The target is a DUF4333 domain-containing protein from Mycobacteroides, with this sequence: MAEIPKSQLESDLKQAIKAKTGTSMRTVECKGPLKGQIGFKQYCVATAETDGSSAGVEVTATSVKGDGIDYDIEFVPAS

The binder is a nanobody, which starts from this sequence: EVQLVESGGGLVQAGGSLRLSCVASGITISDDTLAWYRQPPGNERDWVATILPYGTNYADSVKGRFTVSRDNAKNTLYLQMNSLEPEDTATYYCWDVMAEIWGQGTLVTVSS

Computed backbone of the complex, before any changes:
């Protein structure tokens, strides 16, 4: 897969964050797509449903497959 | 009624491999986000891995050793666990994030 488009990455990350943390996100806004290049980093902002708080999300592509891209998620503390 | 049922747990020696299954009924999981969690004895449930429509992600402690996949024809989620360590001993649960449904769990014991 050459990339996960921006809107699909945003939709996936809402679910990935809920899966990892149990926390529902109101929005996830990414700066762009996740390119299918190992080590590619994309930066997003996630806003929590419960209190409207926001956190940075760094997404790193780790494996590229025909129908998807594996990636790591890391929360970046607000600066 | 929506159910997730894990299976494939057991006793395995360190360095061994095991494949867990999570069979869904009452829903189709082909486009769902599903996760594996594990609960070591006497500890809280820890996130292990997630499968999403467009990708997967893994906890650092299992990356490179565990692989999550799904078989849409069998409505089944899998967790392939390789290079098992005693620290992987836990009850493993699957969770459908969208339906908010947990399975009953399957016990994995890794002996040294």
């Amino acid at each position: 897969m050459a990339e996960i488009p921006k809107s699909q990455l945003e939709s996936d990350l809402k679910q990935a964050i809920k899966a990892k943390t149990g926390t529902s996100m109101r929005t996830v806004e990414c700066k762009g797509p996740l390119k299918g290049q190992i080590g590619f980093k994309q930066y997003c902002v996630a806003t929590a449903e419960t209190d409207g708080s926001s956190a940075g999300v760094e997404v790193t592509a780790t494996s590229v497959k025909g129908d998807g891209i594996d990636y790591d998620i890391e929360f970046v503390p607000a600066s | 009624e929506v159910q997730l049922v894990e299976s494939g747990g057991g006793l395995v020696q360190a360095g061994g491999s095991l494949r867990l299954s999570c069979v869904a009924s009452g829903i189709t999981i082909s486009d769902d986000t599903l996760a594996w969690y594990r609960q070591p004895p006497g500890n809280e449930r820890d996130w292990v891995a997630t499968i999403l429509p467009y990708g997967t992600n893994y906890a650092d402690s299992v990356k490179g050793r565990f692989t999550v996949s799904r078989d849409n024809a069998k409505n089944t989620l899998y967790l392939q666990m390789n290079s098992l360590e005693p620290e992987d001993t836990a009850t493993y649960y699957c969770w459908d994030v969208m339906a908010e449904i947990w399975g009953q769990g399957t016990l994995v014991t890794v002996s040294s």

Residues are numbered sequentially along each chain, not by an antibody scheme. The site on the target combines a helical face (Q8, D12, Q15, A16, K18, A19 and K20), a strand running from G68 to I73, and the loop residues M1, I4 and D67. All structures and all judgments about binding here come from computation, not experiment.

In the starting model, the binder's CDR2 lies along the target strand, with backbone hydrogen bonds from Y54 to target I69 and from T56 to target Y71. Binder T33 in CDR1, T50 and L52 in CDR2, and W95, V97, M98 and E100 in CDR3 meet the helix. From the framework, Y37 and W47 reach the end of the helix, and K63 forms a salt bridge with target D72.

The first mutant, G55->K in CDR2, is predicted to impair binding severely. The glycine sits close to target D12, I69, D70 and Y71 while hardly touching them, and with lysine there the nanobody cannot be placed reliably. A long side chain may not fit between helix and strand, or the loop may need glycine's backbone freedom. The starting design remains the running best.

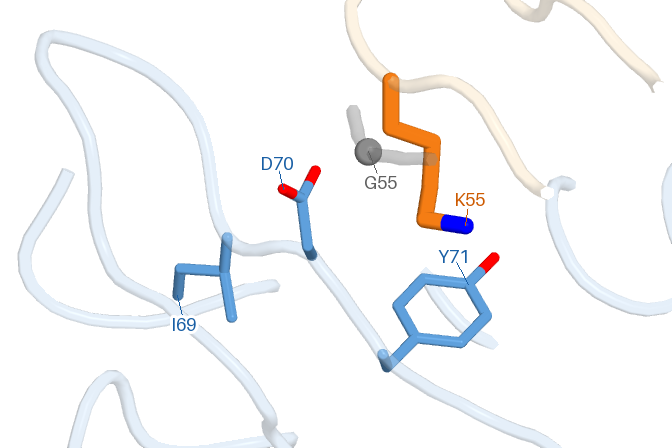
The G55->K substitution, with the old residue in gray, the new side chain in orange and target I69, D70 and Y71 in blue. Only one of the repeated predictions is pictured each time, with dashes for its possible hydrogen bonds; the description keeps to bonds found in a majority of the models.

Y58->K, further along CDR2, is predicted to be beneficial and joins the running best. The tyrosine only grazes target D70, and the lysine has no lasting contact with the target. Elsewhere, binder T56 gains packing against D70, while binder V97 loses its contact with target A19. A positive charge may suit the acidic strand nearby, but no direct contact of the lysine explains the gain.

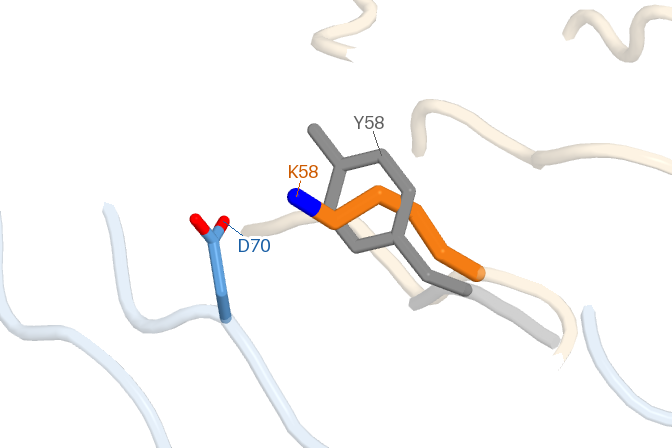
Y58->K shown with target D70.

In CDR1, T33->S gives a better predicted binder and is carried forward. Serine keeps both the hydrogen bond and the packing that threonine has with target Q15. In CDR3, the backbone of V97 gains a hydrogen bond to target K18, and packing of W95 on target A19 and of E100 on K18 reappears. Removing a methyl group may let the helix settle more comfortably against the binder.

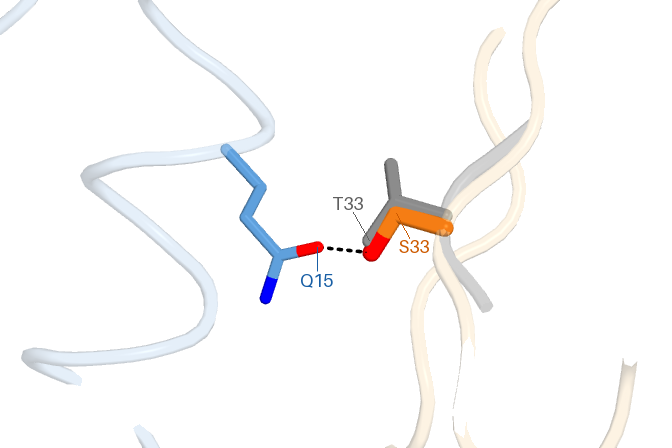
T33->S beside target Q15.

The double mutant S33->K/A35->V underperforms badly in silico and is dropped. In the running best, S33 hydrogen-bonds to target Q15 and A35 just brushes target A19, whereas the mutant has no dependable binding mode. Both substitutions add bulk facing the helix, so crowding is plausible, though neither can be blamed individually.

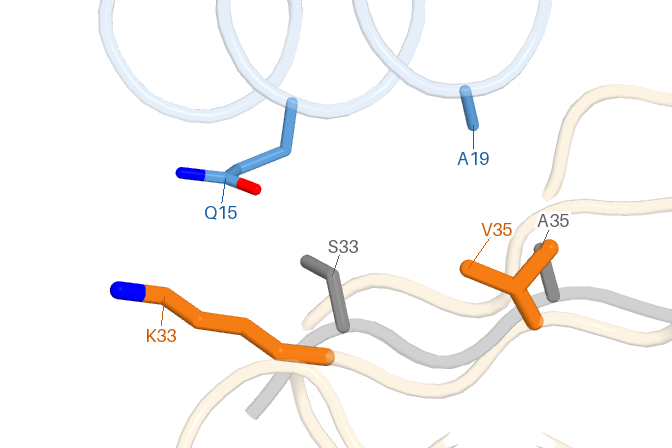
S33->K/A35->V with target Q15 and A19.

M98->T in CDR3 is expected to help, and it becomes part of the running best. Methionine rests against target Q15, while threonine hydrogen-bonds to it, and binder W95 loses its packing on target A19. A short, polar side chain may be a more suitable neighbor for the glutamine amide than a long, nonpolar one.

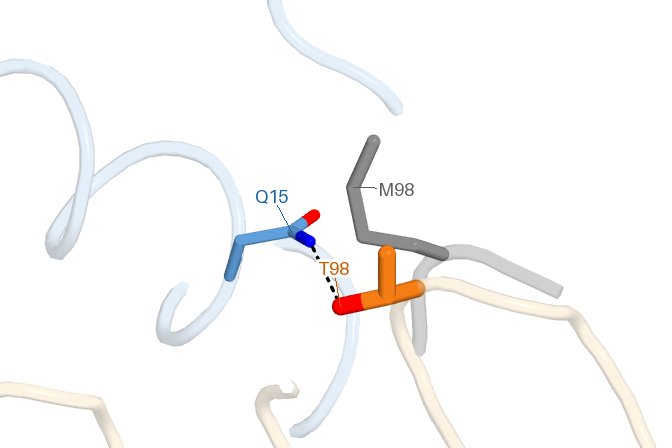
M98->T next to target Q15.

A35->L/T56->A is predicted to be strongly deleterious and is not kept. Before the change, A35 lies at the edge of contact with target A19, and T56 packs against target D70 and hydrogen-bonds to it and to the backbone of target Y71. Afterward, no trustworthy complex emerges. Leucine could crowd the helix, and alanine lacks the hydroxyl that engages D70, but this pair does not separate the two effects.

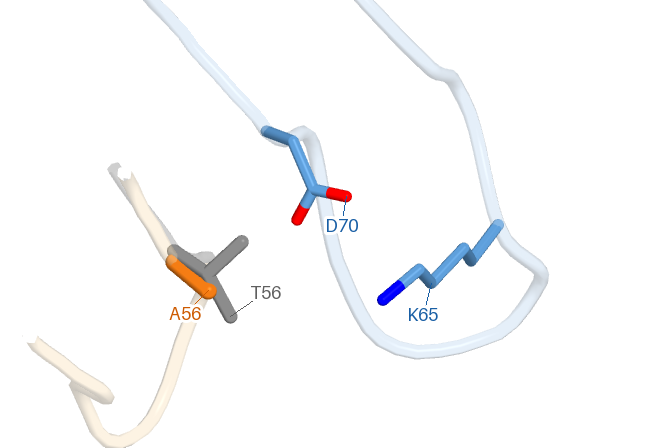
T56->A near target K65 and D70, with the mutant laid onto the earlier design's pose.

T56->R is predicted to be neutral, so threonine stays. Arginine trades threonine's hydrogen bonds to target D70 for salt bridges with target D67 and D70, and its backbone pairs with target I69 as well as Y71. Binder Y37 gains packing on target A19, and the backbone of binder G55 bonds to target D12. However, the arginine also approaches target K65, and repulsion between these positive charges may offset the gains.

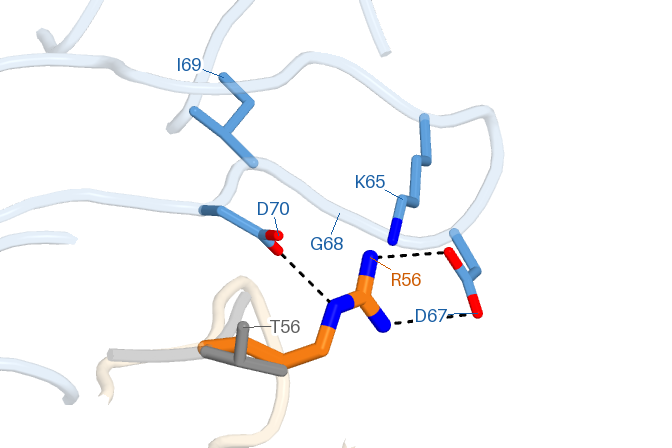
T56->R among target K65, D67, G68, I69 and D70.

S33->M makes a far poorer predicted binder and is discarded. The serine, which in the current model simply rests against target Q15, gives way to a much longer side chain, and the nanobody no longer docks convincingly. As a single substitution, this supports the idea that position 33 has little room.

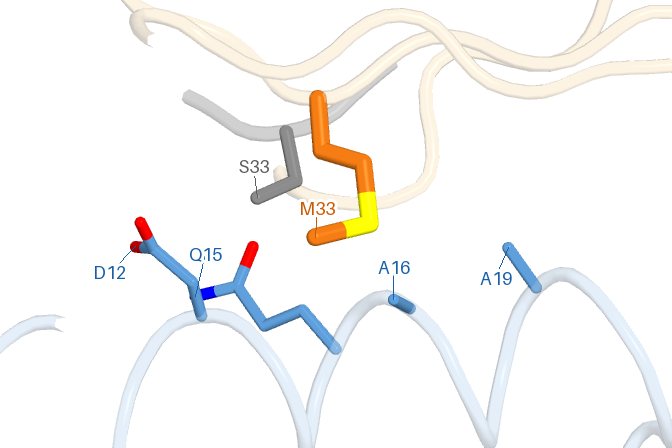
S33->M facing target D12, Q15, A16 and A19.

With T98->S, predicted binding is essentially unchanged, and the running best keeps threonine. Serine loses the hydrogen bond to target Q15 and scarcely reaches that residue. The bond therefore seems dispensable, and the earlier gain at this position may owe more to replacing methionine with something small and polar.

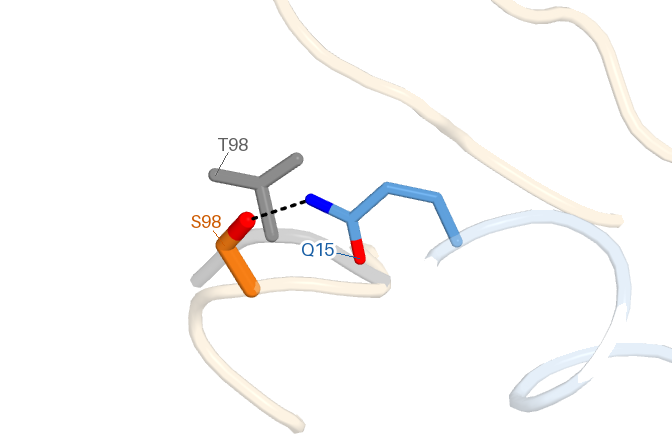
T98->S shown with target Q15.

Y54->W/V97->S is expected to hurt considerably and is set aside. Tryptophan reproduces the tyrosine's packing on target M1, I4, Q8 and D12, along with its backbone hydrogen bonds. Serine gives up valine's packing on target Q15 and K18 and its backbone bond to K18. Nearby, binder W95 and E100 stop packing on K18, and T98 loses its bond to Q15. These losses point toward position 97, although the tryptophan is not tested alone.

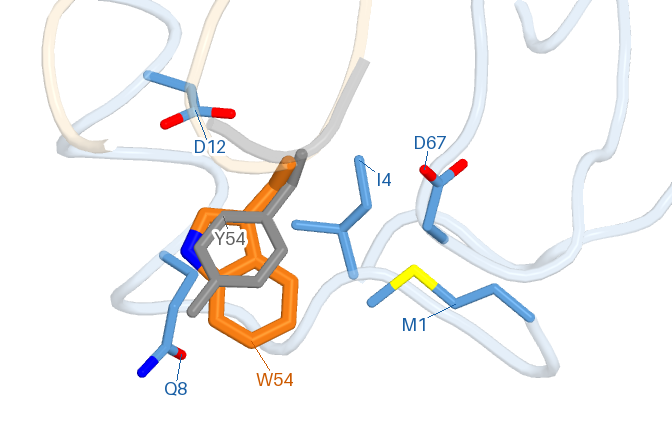
Y54->W with target M1, I4, Q8, D12 and D67.

The mutant T56->S performs about as well in silico as the running best, which stays as it is. Serine preserves the hydrogen bonds to target D70 and the backbone pairing with target Y71, losing only the packing against D70. Threonine's methyl group appears to contribute little.

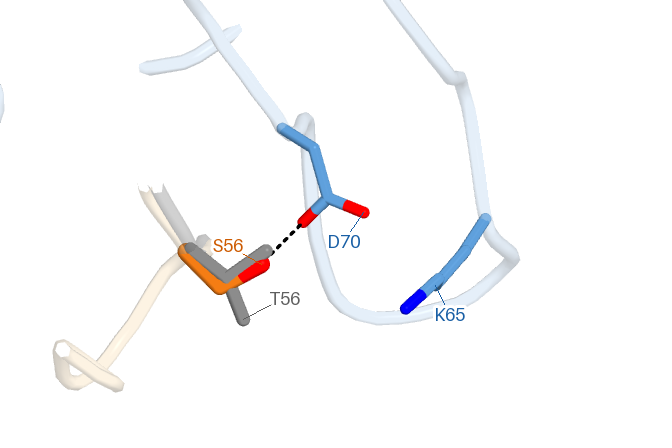
T56->S beside target K65 and D70.

S33->V/Y54->L is predicted to impair binding and is not adopted. Valine lies against target Q15 as serine does. Leucine retains contact with target M1, I4 and Q8 and the backbone bond to target I69, but loses both the packing and the backbone bond to target D12. The contacts along the helix also shift: binder L52 and V97 leave Q15, binder W47 leaves target A19 while W95 and V97 gain it, and binder Y37 bonds to the backbone of target K20. Either the branched side chain at 33 or the lost hold on D12 could be responsible.

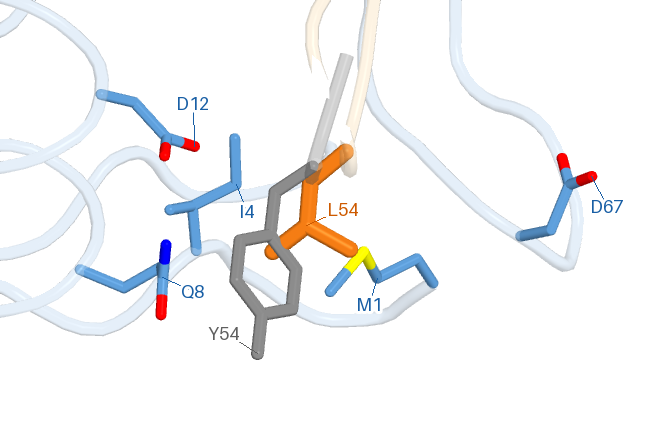
Y54->L with target M1, I4, Q8, D12 and D67.

L52->M/T56->Y is expected neither to help nor to hurt, leaving the running best in place. Methionine keeps leucine's contacts with target D12 and A16 and exchanges target Q15 for Y71. The new tyrosine spreads over target K65, G68 and D70, hydrogen-bonds to target D67 in place of D70, and pairs its backbone with target I69 and Y71. Binder G55 gains a backbone bond to D12, while T98 loses its bond to Q15. Backbone pairing with Y71 is common to threonine, arginine, serine and tyrosine at 56, and may matter more than the side chain.

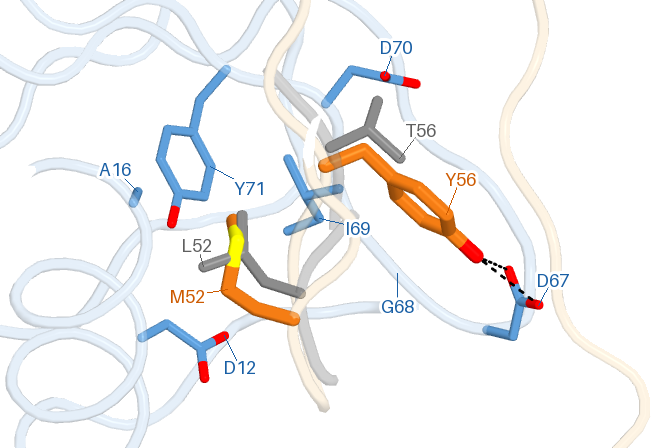
L52->M/T56->Y amid target D12, A16 and D67 through Y71.

S33->Q is predicted to be highly deleterious, and serine is retained. Where serine fits against target Q15, glutamine leaves the complex without a reliable arrangement. Glutamine can form hydrogen bonds yet fares like methionine, which suggests that length is the obstacle, whatever the polarity.

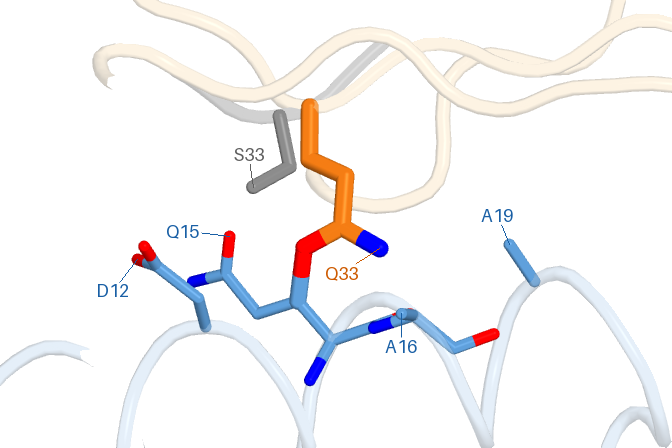
S33->Q facing target D12, Q15, A16 and A19.

In CDR3, V97->N underperforms by a wide margin in silico and is rejected. Asparagine keeps the packing and backbone bond to target K18, adds contact with target A19, and replaces packing on target Q15 with a hydrogen bond to its backbone. Binder W95 loses contact with K18, and the backbone of binder T56 bonds to target I69 instead of D70. Partly burying an amide costs it favorable interactions with water, so a compact hydrophobic side chain may suit this spot better despite the new bond.

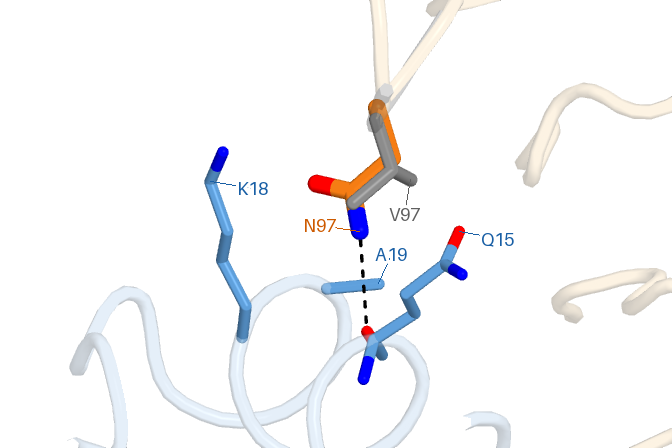
V97->N against target Q15, K18 and A19.

Y54->R comes out as neutral for predicted binding, and tyrosine remains. Arginine no longer packs against target M1 and D12, but it still lies along target I4 and Q8 and adds hydrogen bonds to the backbones of target E3 and D67. Its own backbone bonds to target D12 and I69 survive. An aromatic ring thus seems optional here, with new polar contacts perhaps making up for lost packing.

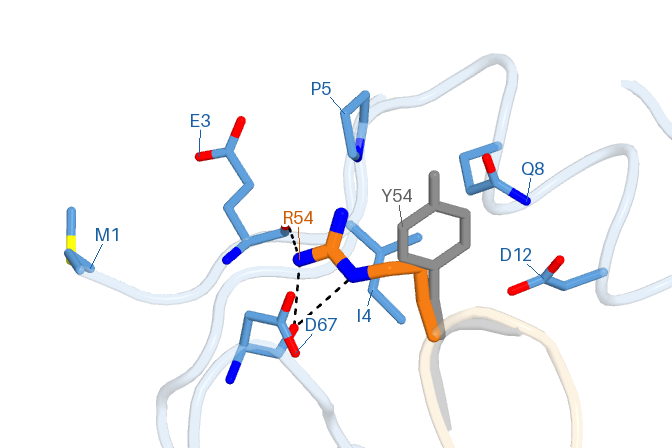
Y54->R surrounded by target M1, E3, I4, P5, Q8, D12 and D67.

At the neighboring position, P53->K is predicted to leave binding much the same and is not carried forward. Proline only skims target D12 and D67, and lysine merely skims D12, forming no salt bridge. Binder Y37 gains packing on target A19, while binder Y54 loses packing on D12 and T98 loses its bond to target Q15. Placing a positive charge near acidic residues does not ensure that they pair.

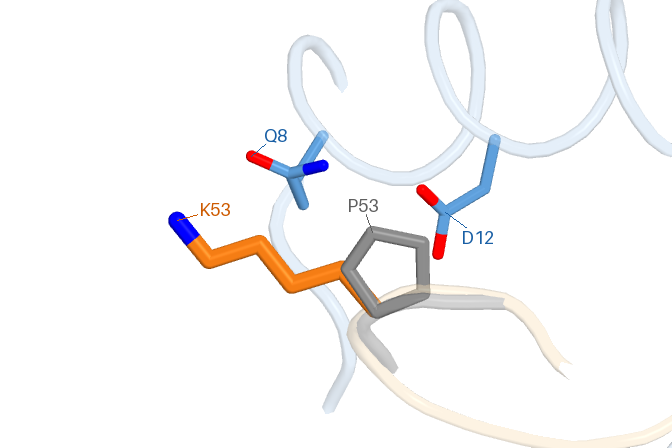
P53->K near target Q8 and D12.

V97->Y is expected to hurt greatly, so valine stays. Valine nestles against target Q15 and K18, with a backbone bond to K18, but the tyrosine mutant finds no credible placement on the target. The ring is probably too large for a position held so close to the helix.

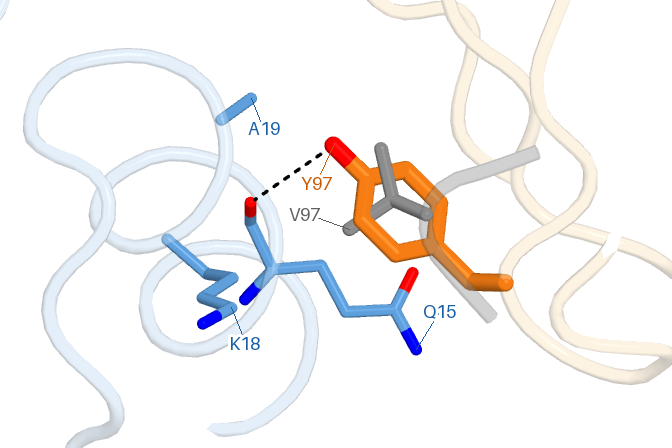
V97->Y with target Q15, K18 and A19.

The CDR2 pair T50->V/N57->V outperforms the running best in silico and replaces it. Valine at 50 keeps threonine's contact with target A19 and extends it to target A16, while valine at 57 lies against target Y71, where asparagine touched target I73. Both substitutions put nonpolar side chains against largely nonpolar target groups, a plausible source of the gain, though the share of each is unknown.

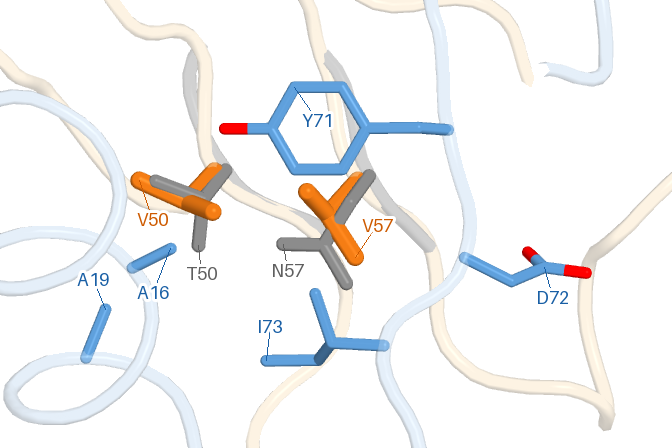
T50->V/N57->V with target A16, A19, Y71, D72 and I73.

The best design overall carries T33->S/T50->V/N57->V/Y58->K/M98->T and is a far better predicted binder than the start, with a confidently modelled interface. Its sequence is: EVQLVESGGGLVQAGGSLRLSCVASGITISDDSLAWYRQPPGNERDWVAVILPYGTVKADSVKGRFTVSRDNAKNTLYLQMNSLEPEDTATYYCWDVTAEIWGQGTLVTVSS

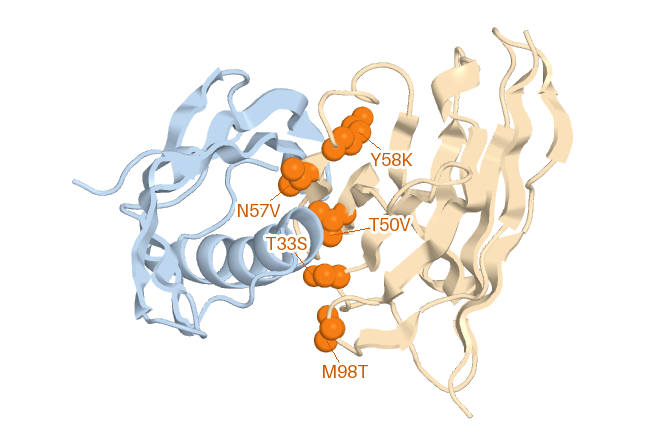
The whole final complex, with the target in pale blue, the binder in pale orange and the side chains that differ from the start as orange spheres.

Against this target, the predictions favor a binder that pairs its CDR2 backbone with the strand and fits closely against the helix. On the strand side, binder positions 54 and 56 supply backbone hydrogen bonds to target I69 and Y71, and framework K63 pairs with target D72. The side chains at 54 and 56 have some freedom: tyrosine or arginine serves at 54, lying along target I4 and Q8, and 56 accepts several residues able to bond with target D67 or D70. Glycine is favored over lysine at 55, and lysine over tyrosine at 58.

On the helix side, the predictions favor a small serine at binder position 33 against target Q15, a short polar residue at 98, and a compact hydrophobic valine at 97, which joins W95 and E100 around target K18. Binder Y37, W47, V50 and L52 cover the helix around target A16 and A19, with the valine at 50 favored together with another at 57 against target Y71.

The changes to avoid are long side chains at binder position 33, lysine at 55, and polar or bulky replacements at 97. Enlarging binder A35 is also suspect, although it is only tried alongside other substitutions. Added hydrogen bonds and salt bridges do not by themselves ensure better predicted binding, and beside the helix the size and polarity of a side chain appear to count for more.